User: The target is a peptidase inhibitor family I36 protein from Streptomyces.
Target sequence: MYRKAALRLALAFGLALTVSGVAQADAAAPTCRPGTACYFQWTERSGVTRTESNPDTYYCYQLYYDGAIAGFNGTDKRVYLYKDRDCQGGARAYVDPRVGWQDSNNVYYSFDFVP
Starting binder, 72 residues: GVKARAKLDEDEGVVVVQAQYEQNGYTMLDIVSVPVSELEELVGRKLSEDELEEVAREVVIEAIEEALEASQ

Structure prediction before any mutation:
């Protein structure tokens, strides 16, 4: 029973827990079936939006300049998000297929996909 | 509603809460790091790992529920 305290913490985080939308992604993006395109989309701290189409599984994708703070998993695979490069240090979070995500506290520098 | 899971990260001194909810026909996931010190200050004592995770989970769920209500 922490209603008042939850409000105080949300305000302390500068509304970091607001339900702000993820990077714009087409909700109608197709499921990754053989012969269809699907993509993982992310937004970096600079505001730039990037995509990886039909990402390979068990391959570590790395961001060398800016890092990701939000995105949309438009693939049919689970993606694991890592604060360190090289998919090291253990995943901080995972995002299931067709789920948008955001993190106002951390920046992610690598990610990999599993079926 | 809002469904969440929480896990203590002792090395960083935070509880990581992954909270999932529906908004505008989409499923959204908020990943929130809540400092252990803030949780213990909130409750007023040292907390066990299980207590830290439960309190952090509740705080984040309530914050998201408040934000969702405010957006209507």
């Amino acid at each position: 029973m922490y209603r008042k305290a939850a409000l105080r913490l949300a305000l302390a985080f500068g509304l970091a827990l607001t339900v702000s939308g993820v990077a714009q992604a087409d909700a109608a993006a197709p499921t990754c079936r053989p012969g269809t395109a699907c993509y993982f989309q992310w937004t970096e701290r600079s505001g730039v939006t990037r995509t990886e189409s039909n990402p390979d599984t068990y391959y570590c994708y790395q961001l060398y300049y800016d890092g990701a703070i939000a995105g949309f998993n438009g693939t049919d695979k689970r993606v694991y998000l890592y604060k360190d490069r090289d998919c090291q240090g253990g995943a901080r979070a995972y995002v299931d297929p067709r789920v948008g995500w955001q993190d106002s506290n951390n920046v992610y520098y690598s990610f990999d996909f599993v079926p | 509603g809002v469904k969440a899971r929480a896990k203590l990260d002792e090395d960083e001194g935070v509880v990581v809460v992954q909270a999932q909810y529906e908004q505008n026909g989409y499923t959204m996931l908020d990943i929130v790091s809540v400092p252990v010190s803030e949780l213990e200050e909130l409750v007023g004592r040292k907390l066990s790992e299980d207590e830290l995770e439960e309190v952090a989970r509740e705080v984040v769920i309530e914050a998201i529920e408040e934000a969702l209500e405010a957006s209507q």
Every structure here is predicted, and each verdict on binding is computed from those structures, not measured. The first candidate changes Ser33 to Asp, on the binder's third strand. What does Ser33 do, and how does Asp compare?

Expert: Ser33 hydrogen-bonds to the target's Arg92 and Asn106, and its backbone bonds to Asn105. With Asp the design is more likely to bind, by the model, so it becomes the parent. Asp33 keeps the asparagine contacts and adds a salt bridge to Arg92, probably the main benefit, although the target's Asp103, also negative, is close by.

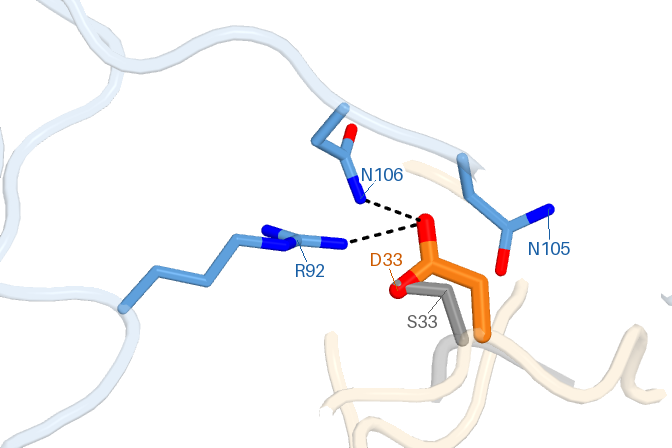
Ser33 to Asp in close-up, with the old side chain in gray, the new one in orange and the target's Arg92, Asn105 and Asn106 in blue. Dashes in these pictures mark polar contacts in a single prediction; the text counts only contacts that most of the models share.

User: The next candidate carries four substitutions: Glu12 to Arg in a loop, Glu38 to Arg on the first helix, and Glu66 to Asp and Ala67 to Thr on the second helix.

Expert: In the parent, Glu12 forms salt bridges with the target's Lys83 and Arg92, Glu38 rests against Leu9 and Phe13, Glu66 pairs with Arg3, and Ala67 touches Leu17. The candidate ranks far lower, and the parent stays. The model no longer places the binder reliably, so there are no new contacts to read. Arg12 would set positive charge against positive charge, a likely problem, but the four changes can't be separated.

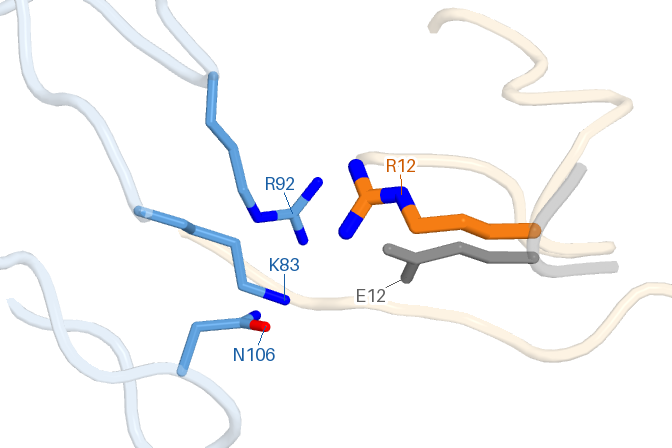
Glu12 to Arg, with the target's Lys83, Arg92 and Asn106.

User: Now Tyr26 to Ser and Leu29 to Glu on the third strand, plus Val60 to Gln and Glu66 to Met on the second helix.

Expert: Tyr26 lies against the target's Asp26 and Ala27. Leu29 covers Trp101 while its backbone pairs with Gly100 and Gln102. Val60 has only slight contact with Leu15, and Glu66 holds Arg3. This one comes out far behind in the prediction, again without a dependable placement, so the parent is kept. A charged Glu29 is probably a poor partner for Trp101, though no single change can be blamed.

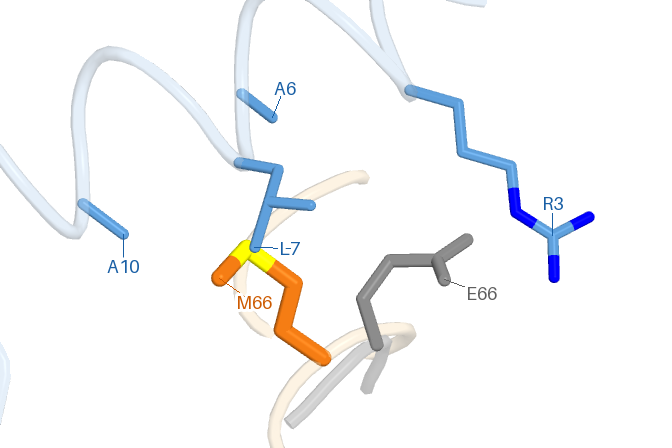
Glu66 to Met, laid onto the earlier design's pose, with the target's Arg3, Ala6, Leu7 and Ala10.

User: What about three substitutions on the second helix: Ala63 to Pro, Ala67 to Val and Leu68 to Ser?

Expert: Ala63 sits on the target's Ala6 and Ala67 on Leu17, while Leu68 has no lasting contact. The candidate is far less likely to bind, by the model, and the parent stands. The binder shifts, none of the three new residues holds the target, and Pro35 and Glu38 both lose Phe13. The contacts don't show which substitution moves it.

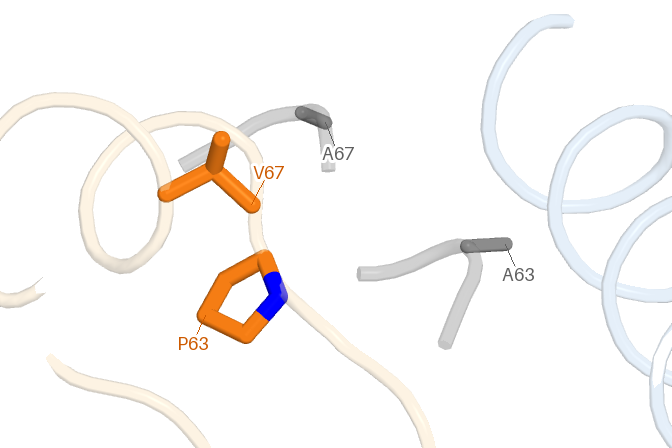
Ala63 to Pro and Ala67 to Val, with the old binder laid onto the new pose and no target residue close enough to be drawn.

User: Another group: Thr27 to Ile and Asp33 to Ser on the third strand, Glu62 to Met and Ala67 to Arg on the second helix.

Expert: Thr27 touches the target's Val99 and pairs with Gly100 through its backbone. Asp33 has its salt bridge to Arg92, Glu62 hydrogen-bonds to the backbone of Met1, Tyr2 and Arg3, and Ala67 meets Leu17. The prediction puts this far behind the parent, which remains. Ile27 keeps both contacts, Met62 trades hydrogen bonds for packing, and Arg67 bonds to the backbone of Leu15. Ser33 gives up the salt bridge, which may account for part of the drop.

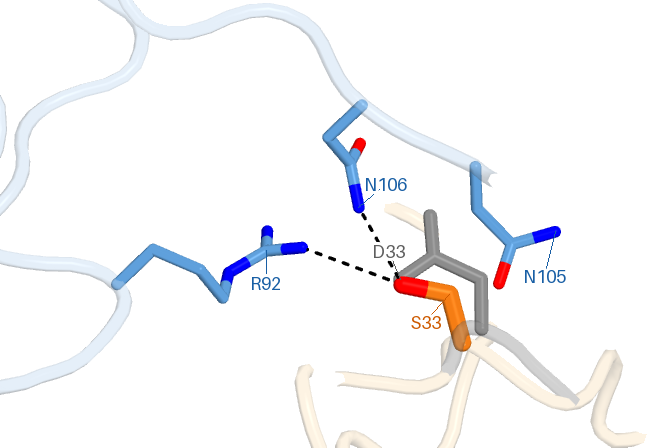
Asp33 to Ser, with the target's Arg92, Asn105 and Asn106.

User: A single substitution next: Glu66 to Gln, on the second helix. It removes the charge that pairs with the target's Arg3.

Expert: The two rank about level, and the parent is retained. Gln66 loses the salt bridge but hydrogen-bonds to the backbone of Arg3 and lies against Leu7. Those polar and packing contacts may make up for the missing charge.

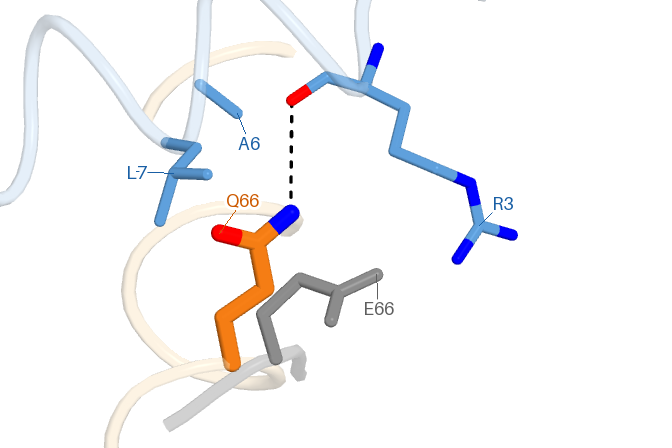
Glu66 to Gln, with the target's Arg3, Ala6 and Leu7.

User: On the second strand, Gln18 rests on the target's Ala93 and hydrogen-bonds to the backbone of Tyr94. Suppose Gln18 becomes His.

Expert: It ranks lower, so the parent is unchanged. His18 still covers Ala93, but its hydrogen bond moves to the backbone of Arg92. The binder's Arg5 also loses its bond to the backbone of Tyr94. The ring, with its different shape, probably fits this spot less well than Gln.

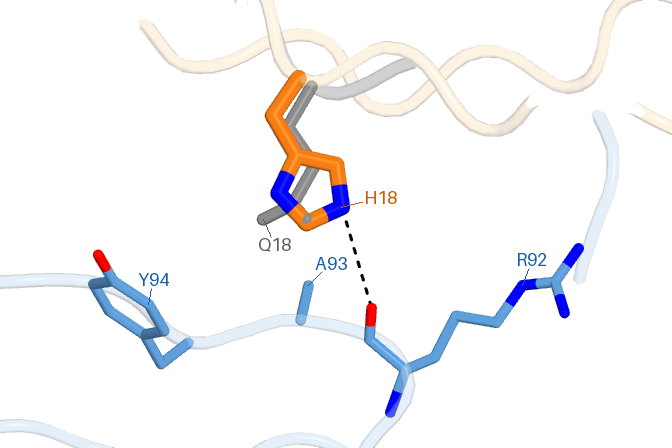
Gln18 to His, with the target's Arg92, Ala93 and Tyr94.

User: This candidate has Gln18 to Asn on the second strand, Tyr26 to Leu and Asp30 to Arg on the third, and Ala67 to Gln on the second helix.

Expert: Besides the roles already given for Gln18, Tyr26 and Ala67, Asp30 hydrogen-bonds to the target's Gln102. The result is far less likely to bind, by the model, and the parent holds. Asn18 and Leu26 make only faint contact, Arg30 touches Leu15 and Gln102 without the hydrogen bond, and Gln67 bonds to the backbone of Leu15. Asn is shorter than Gln, which may explain the weak contact at 18, but the overall drop belongs to the group.

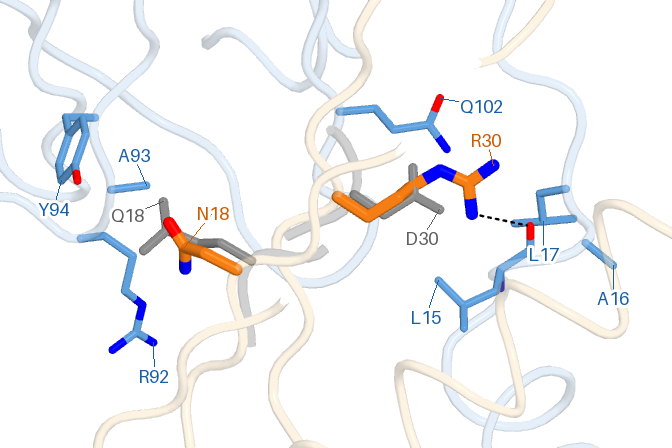
Asp30 to Arg and Gln18 to Asn, with target residues including Leu15, Ala93, Tyr94 and Gln102.

User: Next come Arg5 to Pro on the first strand, and Met28 to Leu, Val32 to Ile and Asp33 to Ser on the third.

Expert: Arg5 lies on the target's Tyr94 and hydrogen-bonds to both its side chain and its backbone. Met28 touches Val22 and Gly100, Val32 touches Leu15, and Asp33 pairs with Arg92. This candidate falls far behind in the prediction, leaving the parent in place. Pro5 holds nothing, Leu28 moves to Val19, Ile32 only grazes Asn105, and Ser33 has no bond to Arg92. Two polar anchors are lost together, a plausible cause that can't be divided further.

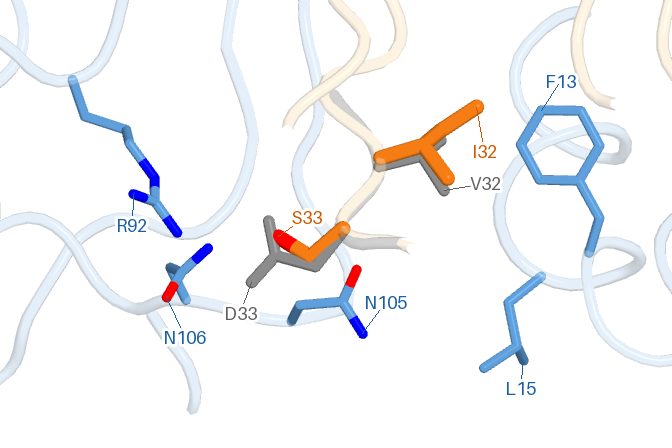
Asp33 to Ser and Val32 to Ile, with the target's Phe13, Leu15, Arg92, Asn105 and Asn106.

User: And Arg5 to Met alone?

Expert: That removes the charged side chain that grips the target's Tyr94. The candidate comes out behind, and the parent stays. Met5 makes no lasting contact, and Gln18 loses its own bond to the backbone of Tyr94. A nonpolar side chain can't replace arginine's hydrogen bonds, which is the likely reason.

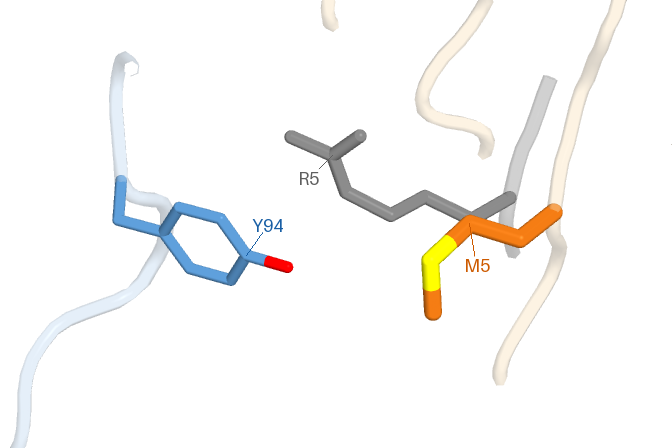
Arg5 to Met, with the target's Tyr94.

User: Ala63 to Pro returns here without its earlier companions. Ala63 sits on the second helix, against the target's Ala6.

Expert: By the model it is about as likely to bind as the parent, which is kept. Pro63 meets Ala10 instead, while Glu62 loses its contacts with Met1 and Tyr2. So this proline alone doesn't account for the large drop seen when it came with Val67 and Ser68.

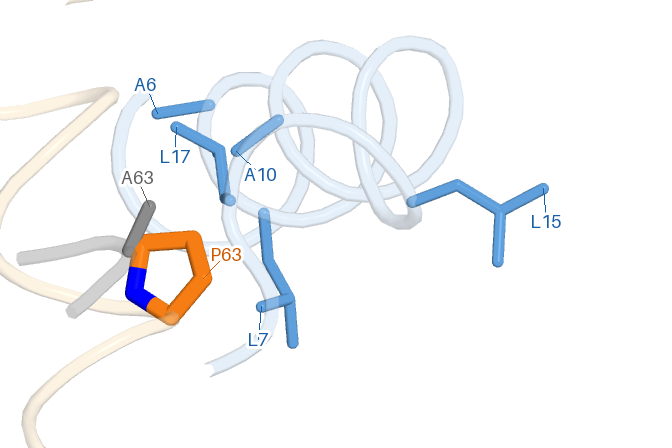
Ala63 to Pro, with the target's Ala6, Leu7, Ala10, Leu15 and Leu17.

User: Consider Leu29 to Val on the third strand, Glu38 to Asp on the first helix and Val59 to Arg on the second.

Expert: Leu29 covers the target's Trp101, Glu38 rests on Leu9 and Phe13, and Val59 on Tyr2, Ala6 and Leu9. The trio ranks lower, and the parent is not replaced. Val29 keeps the backbone pairing but touches Val99 rather than Trp101, Asp38 only brushes Leu9, and Arg59 keeps Leu9 alone. Smaller side chains at 29 and 38 probably cover less surface, though the shares are unknown.

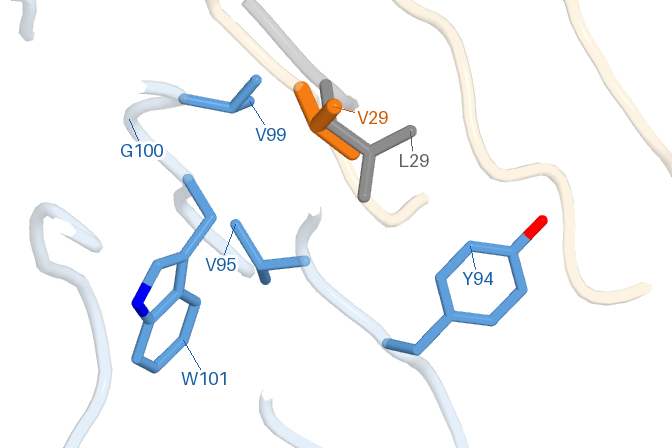
Leu29 to Val, with the target's Tyr94, Val95, Val99, Gly100 and Trp101.

User: Four more together: Gln23 to Phe on the second strand, Val43 to Ala on the first helix, and Ile64 to Leu and Glu66 to Gln on the second.

Expert: Gln23 has slight contact with the target's Thr18 and Val22, Val43 with Tyr2. Ile64 rests on Leu17, and Glu66 pairs with Arg3. This candidate is more likely to bind, by the model, and becomes the new parent. Phe23 now lies against Leu17, Ala43 touches nothing, Leu64 has less contact, and Gln66 bonds to the backbone of Arg3. A large aromatic ring among nonpolar target residues may help, but only Gln66 has been tried alone, and it made no real difference.

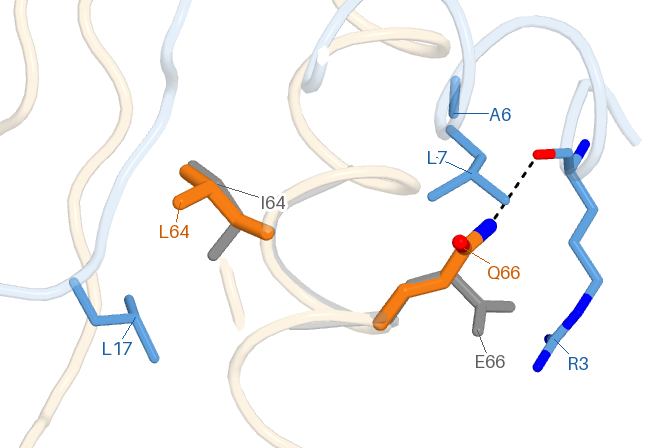
Glu66 to Gln and Ile64 to Leu, with the target's Arg3, Ala6, Leu7 and Leu17.

User: From that parent, Asp9 to Glu on the first strand, Glu12 to Asp in the loop and Tyr26 to Glu on the third strand.

Expert: Asp9 has a salt bridge with the target's Arg92, Glu12 has them with Lys83 and Arg92, and Tyr26 lies on Gln24. The new version comes out ahead and takes over as the parent. Asp12 keeps Arg92 but not Lys83, Glu9 has only faint contact with Arg92, and Glu26 still covers Gln24. On contacts alone this looks like a small loss, so they don't explain the gain.

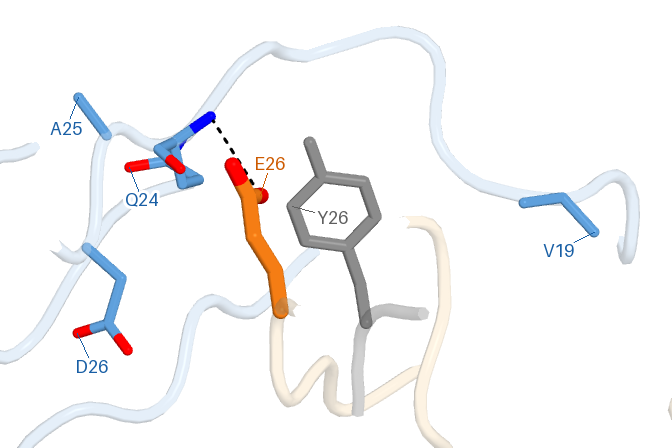
Tyr26 to Glu, with the target's Val19, Gln24, Ala25 and Asp26.

User: Asp33 to Glu keeps the negative charge facing the target's Arg92 but lengthens the side chain. Does that matter?

Expert: It does in the prediction: the candidate ranks lower, and the parent stays. Glu33 keeps the salt bridge to Arg92 and the contacts with Asn105 and Asn106, so the contacts don't account for the drop. The extra length may fit less comfortably.

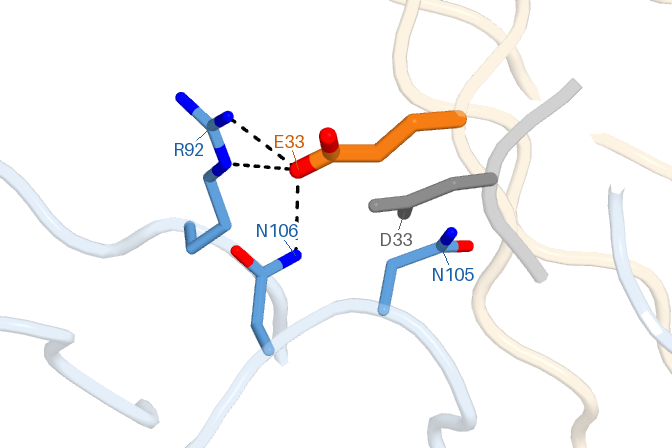
Asp33 to Glu, with the target's Arg92, Asn105 and Asn106.

User: The same Asp33 to Glu now comes with Arg5 to Phe on the first strand and Met28 to Val on the third.

Expert: In the parent, Arg5 bonds to the target's Tyr94, Met28 rests on Gly100 and Asp33 pairs with Arg92. The combination is far less likely to bind, by the model, and the parent remains. Phe5 still lies on Tyr94 but without the hydrogen bonds, Val28 has only slight contact, and Glu33 keeps its salt bridge. Lost polar contact at 5 probably adds to the cost of Glu33, though Val28 may contribute.

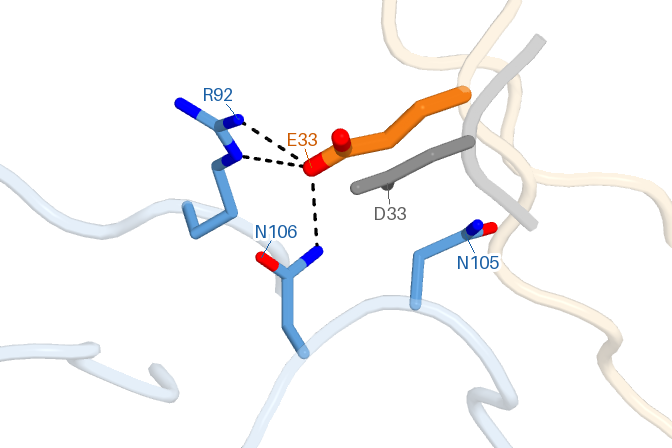
Asp33 to Glu in the three-substitution candidate, with the target's Arg92, Asn105 and Asn106.

User: On the second strand, take Val14 to Ile, Gln20 to Ala and Phe23 to Leu.

Expert: Val14 has slight contact with the target's Arg92, Gln20 with Val99, and Phe23 lies against Val19. The candidate ranks far lower, and the parent is kept. Ile14 changes little, Ala20 loses the target, and Leu23 only grazes Val19. Leu lacks the aromatic ring, which may matter, but these modest contact losses don't fully explain so large a drop.

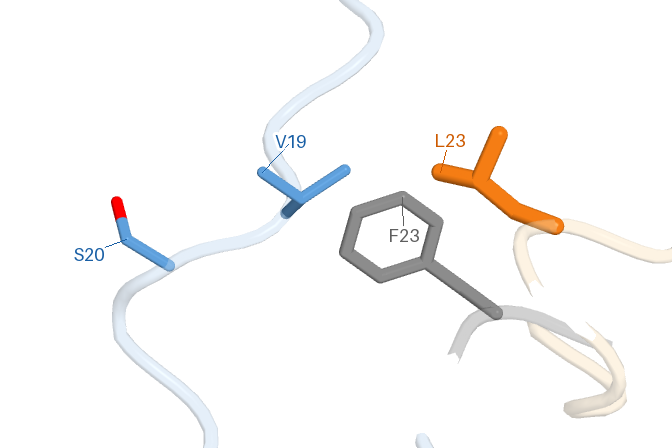
Phe23 to Leu, with the target's Val19 and Ser20.

User: Which design is best overall, and what does this target want from a binder?

Expert: The best is the parent that gained Glu9, Asp12 and Glu26, on top of Asp33, Phe23, Ala43, Leu64 and Gln66. The model rates it far more likely to bind than the starting design.
Final binder: GVKARAKLEEDDGVVVVQAQYEFNGETMLDIVDVPVSELEELAGRKLSEDELEEVAREVVIEALEQALEASQ

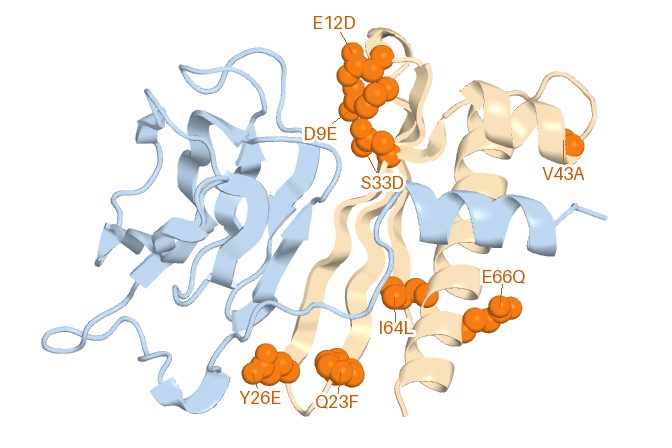
The whole final complex, with the target in pale blue, the binder in pale orange and the side chains that differ from the start as orange spheres.

The predictions favor a binder whose strands carry the interface. Opposite the target's Arg92, position 33 wants a short acid: Asp ranks above both Ser and Glu. Position 12 also suits an acid, and Arg there appears only in a group that fails badly in the model. Position 5 wants Arg for Tyr94, since Met alone ranks lower and Pro and Phe sit in groups that fall far behind. Position 18 favors Gln over His, with Asn doubtful.

Along the third strand, residues 27, 29 and 31 pair with the target through their backbones. Leu29 also covers Trp101, and both groups that replace it rank lower. A large aromatic at 23 looks useful but is never tested alone. The second helix is more forgiving at 63 and 66, where Pro and Gln, each alone, change little. What to avoid, as far as the predictions go, is losing the polar grip on Tyr94 or the acid facing Arg92, and probably placing positive charge beside Arg92 and Lys83.